# Side-chain edits in a minibinder against a recombinase catalytic domain

An arginine on a loop stands out in the otherwise largely helical, hydrophobic site examined here. The target was a resolvase/invertase-type recombinase catalytic domain-containing protein from Alphaproteobacteria, possibly a single domain of it, and the binder was an 89-residue helical minibinder. All structures were modelled, and every verdict on binding is a prediction drawn from the computed interface, not a measurement.

Target sequence: MVAFVAYSRVSTDRHGKSGLGLDAQRSAVAGFVAGRGELVAEFTEVESGRKNDRPQLAAALDLCRRQKAMLVIAKLDRLARNVAFISRLMESGAEFVVVDNPHATKLLMHMLAAFAEHERDQI

Starting binder: PTKEERVEEMMEVMRKVINAHAEDIAKDYPTEEAARRFVDEFMGLFIPAFSIKNGHIPKDVKREFFKRVAEYLLEELLKAVEKRRRAAQ

Structure prediction before any mutation:
Amino acid sequence: MVAFVAYSRVSTDRHGKSGLGLDAQRSAVAGFVAGRGELVAEFTEVESGRKNDRPQLAAALDLCRRQKAMLVIAKLDRLARNVAFISRLMESGAEFVVVDNPHATKLLMHMLAAFAEHERDQI
Amino acid sequence: PTKEERVEEMMEVMRKVINAHAEDIAKDYPTEEAARRFVDEFMGLFIPAFSIKNGHIPKDVKREFFKRVAEYLLEELLKAVEKRRRAAQ
Repeated sequence: MVAFVAYSRVSTDRHGKSGLGLDAQRSAVAGFVAGRGELVAEFTEVESGRKNDRPQLAAALDLCRRQKAMLVIAKLDRLARNVAFISRLMESGAEFVVVDNPHATKLLMHMLAAFAEHERDQI
Repeated sequence: PTKEERVEEMMEVMRKVINAHAEDIAKDYPTEEAARRFVDEFMGLFIPAFSIKNGHIPKDVKREFFKRVAEYLLEELLKAVEKRRRAAQ
């Protein structure tokens, strides 16, 4: 059984719904987790203009580390090319899945792991 | 090692991984258009994630490597898409 921690972002502008509101993101996550494990916590961030101040992401990643949980995010399109978010995620070492494109996260994690293994074996 | 030798060494690792995933991805991205969208979205994730984990690798090496990853991934997805179309009866 896998423990999941959900992380969701909402924006304060009129286009904060990049196709999904918070309830839709929650429903997508719940549907994904059903039959795969247990959702043990949910964290919601409101994007308000301070780009380097994401306390909810930090809390979610900390809980993932402490409970060896997988971070679950509803949509890839807000993660892709967001260097600050990807940096936090990669530095944390947390495993993660994106509900609307789980192949991308599987491929990424395998490529990163295989490369890291290759680099360790080069002495 | 030369830039070209280093990039090829890195690509040998990545080809094995891509080969293991291409058919599963093609199941959910079954057209040429969908495959191209997948590659674009994936590279948007892979480039920054790989760069963060591998800051020691020179930028010119990484630039060529990312180009070849995107090209190979697309090629293998398109092959898998076509193979699935031909198998459909």

Each step edited the incumbent, the best binder so far, and was compared with it.

## G44P

The model indicated that if G44P were made, the binder would bind about equally well. Gly44, in the binder's second helix, had formed a backbone hydrogen bond with the target's Arg81. Proline, which has no amide hydrogen, rested against that arginine instead, and binder Asp40 lost its salt bridge to it. The new contact may have offset these losses. The starting design remained the incumbent.

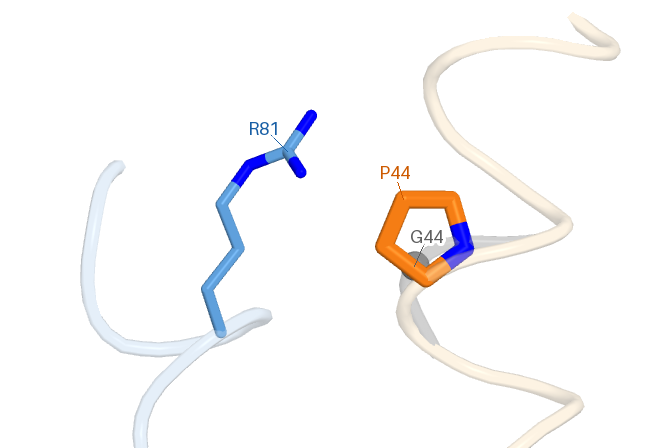
G44P beside Arg81, with the old side chain gray, the new one orange and the target blue. Only one of the repeated predictions is pictured each time, with dashes for its possible hydrogen bonds; only those that persist from model to model count as bonds in the text.

## E9Q/F38W/F42P

The E9Q/F38W/F42P variant, set against the incumbent, was a weaker predicted binder. In the first helix, Gln9 lost glutamate's hydrogen bond to target His118. In the second, Trp38 gained one to target Asn101 but left Leu107. Phe42 had covered the target's Ala104, Leu107, Leu108 and Met111, whereas proline reached only Ala104. Thinner hydrophobic coverage was a plausible cause, although no edit was isolated.

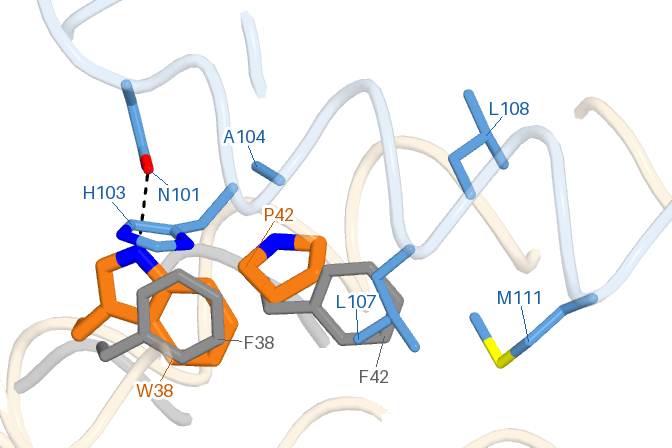
F38W and F42P with target Asn101, His103, Ala104, Leu107, Leu108 and Met111.

## R6K/H21L/F42H

With R6K/H21L/F42H, the modelled association seemed to deteriorate. Lys6 preserved the salt bridge to target Glu119, while Leu21, also in the first helix, gave up a hydrogen bond to target His110 and contact with Lys106. His42 retained most of phenylalanine's partners, but placing a polar ring among leucines and methionine may have been costly.

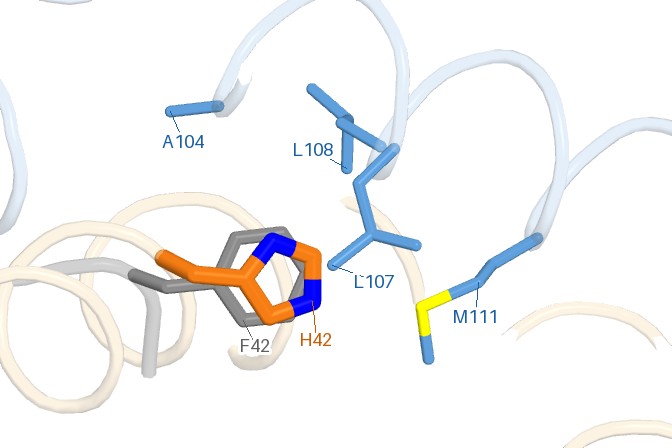
F42H with target Ala104, Leu107, Leu108 and Met111.

## R6T/F38Y/I52F

If R6T/F38Y/I52F were introduced, binding was expected to stay about the same. Thr6 lost the salt bridge to target Glu119. Tyr38 exchanged contact with target Leu107 for hydrogen bonds to the backbone of His103 and Ala104. Phe52, in the second helix, left target Ile86 and reached Met90 and Glu91. Gains and losses may have cancelled, and the edits were not retained.

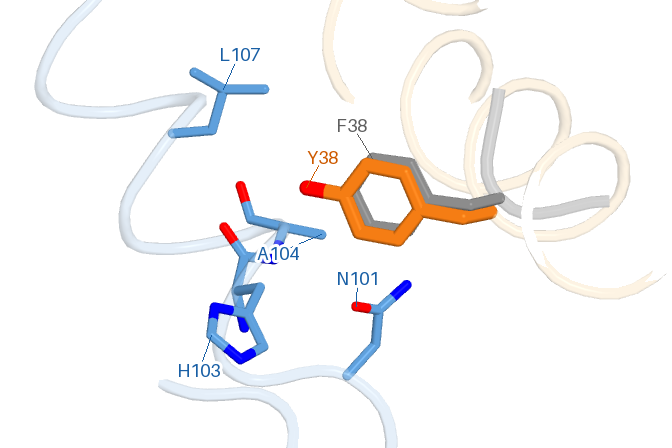
F38Y with target Asn101, His103, Ala104 and Leu107.

## E9N/D28V/A49P

The E9N/D28V/A49P variant was computed to bind more weakly than the incumbent. Asn9 hardly reached target His118, and Val28, at the end of the first helix, touched target His103 without aspartate's hydrogen bond. Pro49 traded alanine's contacts with target Met90 and Leu108 for Ile86 and Leu112. Proline may also have strained the second helix, but the three effects could not be separated.

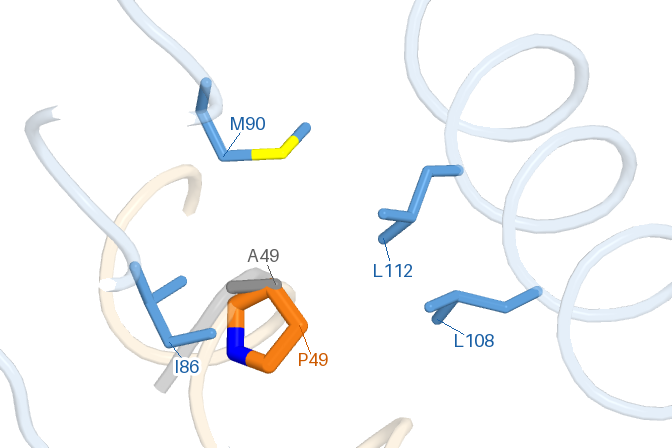
A49P with target Ile86, Met90, Leu108 and Leu112.

## M10Q/D40N/K53N

With M10Q/D40N/K53N, predicted binding declined. Gln10, in the first helix, still met target Phe115, but offered a polar amide in place of methionine's hydrophobic chain. Asn40 hydrogen-bonded to target Arg81 without the former salt bridge, and the shorter Asn53 lost target Met90. Since that bridge had vanished without net penalty in G44P, poorer hydrophobic contact may have contributed here.

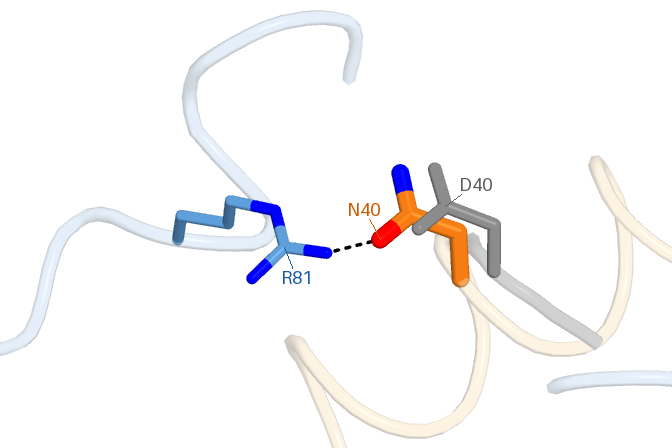
D40N with target Arg81.

## A49Y

If A49Y alone were made, the model indicated, the binder would bind worse. Tyrosine kept alanine's target partners, Met90 and Leu108, and added Ile86, Phe96 and Leu112, while binder Leu45 lost Ile86. The extra contacts did not help, which suggested that the large ring crowded a closely fitted spot.

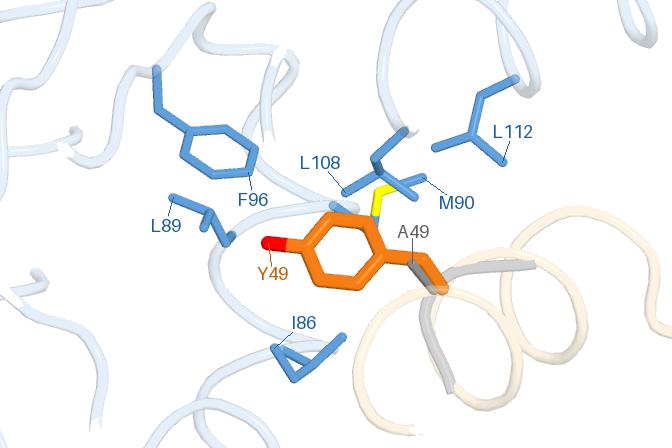
A49Y with target Ile86, Leu89, Met90, Phe96, Leu108 and Leu112.

## D28Q/Y29L/L45K

The D28Q/Y29L/L45K variant was a far weaker predicted binder, and its pose shifted. Gln28 lost the hydrogen bond to target His103, and Leu29, in the adjoining loop, lost tyrosine's bond to Asn101. Leu45 had nestled among the target's Leu79, Ile86 and Leu108, whereas lysine only grazed Leu108. A charge in this hydrophobic patch was the likeliest cause, though it was not tested alone.

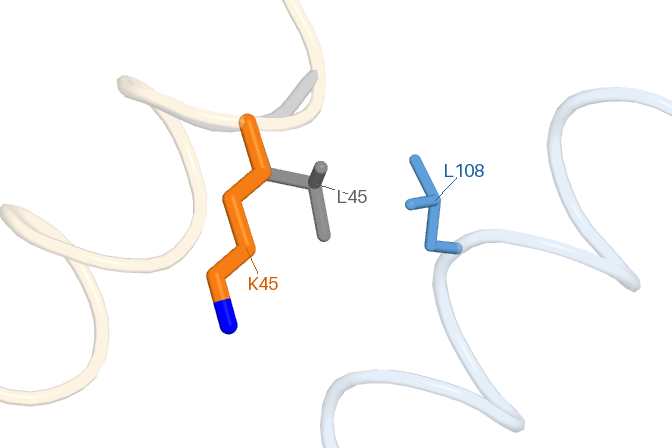
L45K with target Leu108, the old binder superimposed on the new pose.

## G44V

With G44V, the modelled association seemed to hold. Valine lay against target Ala80 and Arg81, replacing glycine's backbone hydrogen bond, and binder Asp40 again lost its salt bridge. As with proline, side-chain contact apparently compensated without bringing an advantage, so glycine stayed.

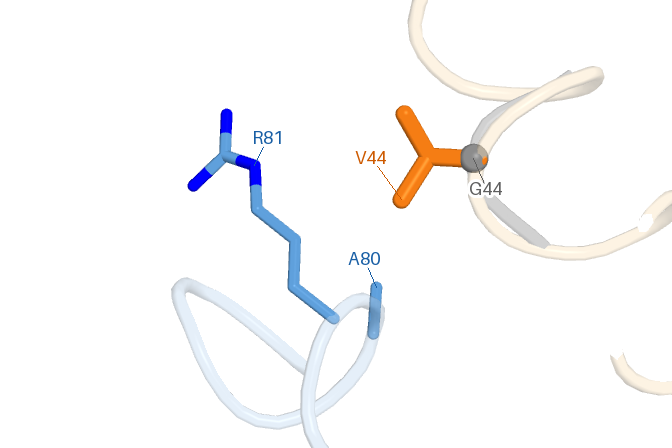
G44V with target Ala80 and Arg81.

## Y29F/P48I/I57V

If Y29F/P48I/I57V were made, the binder was expected to bind better. Phe29 leaned on target Asn101 instead of hydrogen-bonding to it, and Val57, in the loop after the second helix, kept target Phe115. Pro48 had touched only target Ile86, whereas isoleucine also reached Arg81 and Val83. Broader contact and the removal of a mid-helix proline could explain the gain, although credit belonged to the set. All three edits were carried forward.

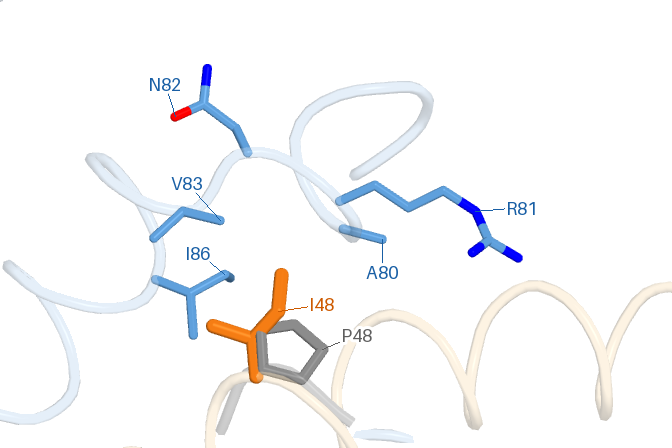
P48I with target Ala80, Arg81, Asn82, Val83 and Ile86.

## H21N

The H21N variant, set against this new incumbent, was a stronger predicted binder. Histidine had touched the target's Lys106, Leu107 and His110, hydrogen-bonding to the last, while asparagine touched only Leu107. Elsewhere, binder Ile25 gained target Leu107 and binder Phe38 gained Leu76. The smaller residue may have let its neighbours settle, but the contacts did not clearly explain the improvement. This variant became the incumbent.

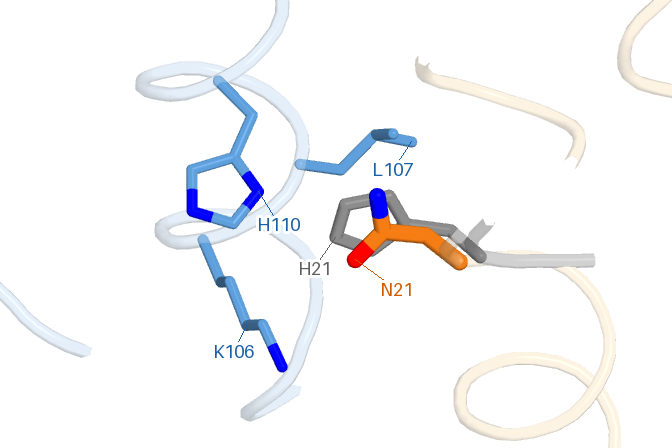
H21N with target Lys106, Leu107 and His110.

## A49L

With A49L, the predicted association deteriorated sharply. Leucine added target Ile86 and Leu112 to alanine's partners, but binder Gly44 lost its backbone bond to Arg81 and binder Phe38 lost Leu76. As with tyrosine, added bulk appeared to disturb the seating of the second helix, even though the side chain was purely hydrophobic.

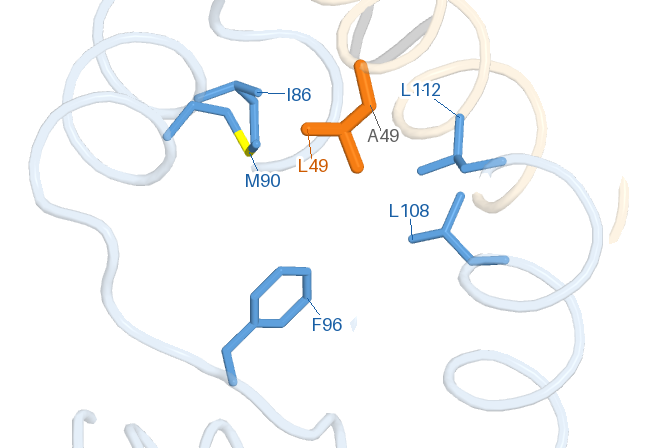
A49L with target Ile86, Met90, Phe96, Leu108 and Leu112.

## D28E

If D28E were made, modelled binding would weaken. Aspartate by now only brushed the target's Pro102 and His103, and the longer glutamate settled against His103. However, binder Phe38 and Glu41 both lost target Leu76, and Glu41 approached the like-charged Asp100 of the target. These indirect changes may have outweighed the local gain.

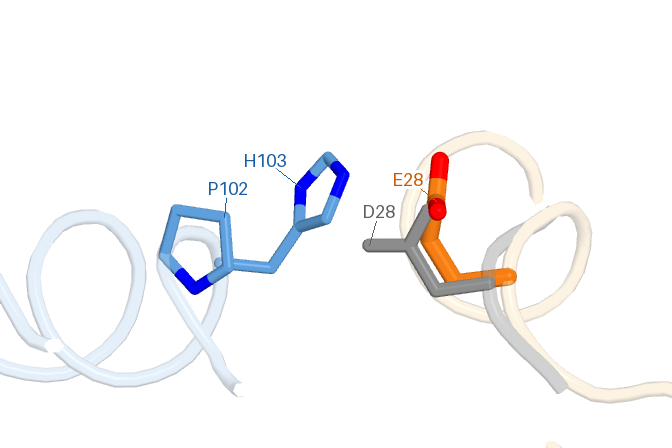
D28E with target Pro102 and His103.

## F42L/I48V/H56L

The F42L/I48V/H56L variant was computed to be a far weaker binder than the incumbent. Leu42 no longer reached target Met111, Val48 no longer reached Arg81, and Leu56, in the loop after the second helix, lost histidine's hydrogen bond to target Glu119. Each edit removed an interaction, so the penalty may have been cumulative.

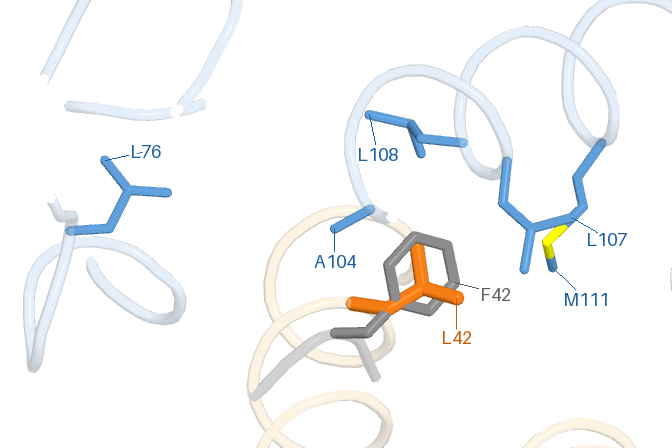
F42L with target Leu76, Ala104, Leu107, Leu108 and Met111.

## L73A

With L73A, the modelled association seemed to weaken. Leu73 had reached from the binder's third helix to target Leu107, and alanine made no stable target contact. Binder Ile25 also lost Leu107, suggesting that the leucine both covered the target and supported neighbouring side chains.

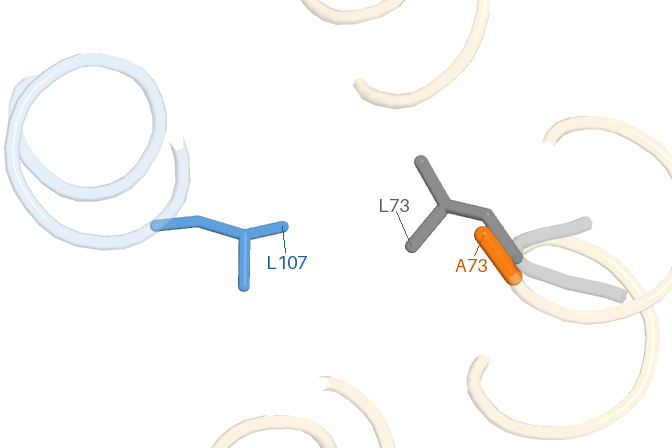
L73A with target Leu107.

## F38L

If F38L were introduced, the binder was predicted to bind worse. Phenylalanine had spanned the target's Leu76, Asn101, Ala104 and Leu107, whereas leucine only skimmed the first three. Hydrophobicity alone was apparently insufficient without the reach of a ring.

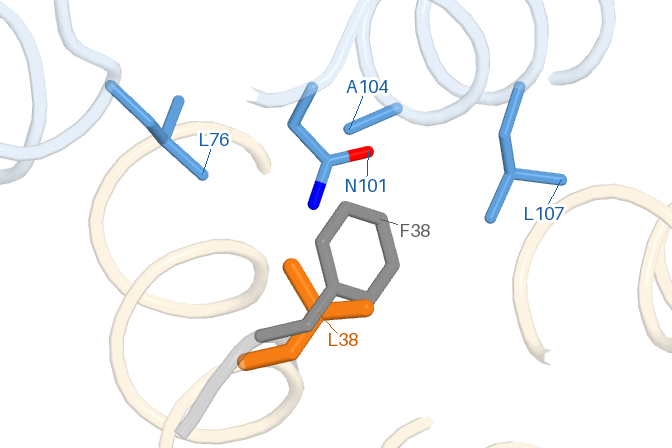
F38L with target Leu76, Asn101, Ala104 and Leu107.

## The resulting design and the preferences of the site

The best design carried H21N/Y29F/P48I/I57V. It was predicted to bind better than the starting design, and its interface was modelled with confidence.

Final binder: PTKEERVEEMMEVMRKVINANAEDIAKDFPTEEAARRFVDEFMGLFIIAFSIKNGHVPKDVKREFFKRVAEYLLEELLKAVEKRRRAAQ

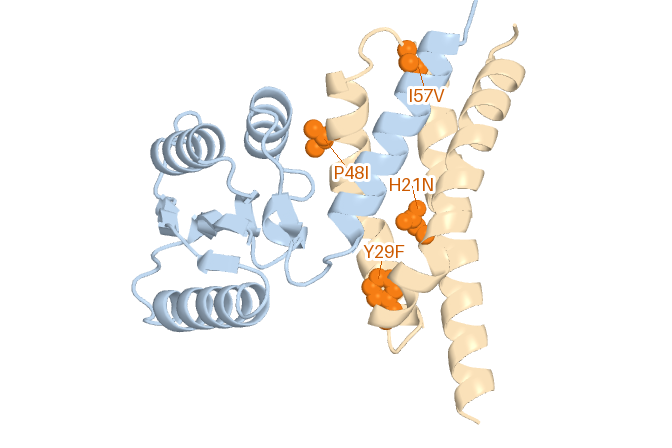
The final complex, with the target pale blue, the binder pale orange and the side chains that differ from the start as orange spheres.

The predictions favored continuous hydrophobic coverage of the target's Leu107, Leu108, Met111 and Phe115. The binder's second helix supplied much of it through Phe38, Phe42, Leu45, Phe46 and Phe50, supported by Met10, Met14 and Val17 in the first helix and Leu73 in the third. Single edits supported phenylalanine over leucine at binder position 38, a long hydrophobic side chain at 73, and a small alanine at 49, facing target Met90 and Leu108. Combined edits pointed, less securely, to phenylalanine at 42, leucine at 45 and isoleucine at 48.

At the rim, the predictions preferred asparagine to histidine at binder position 21 and aspartate to glutamate at 28, while position 44, beside target Arg81, tolerated glycine, proline or valine. The changes to avoid were added bulk at 49, smaller side chains at 38 and 73 and, probably, proline, polarity or charge where the second helix met the hydrophobic patch.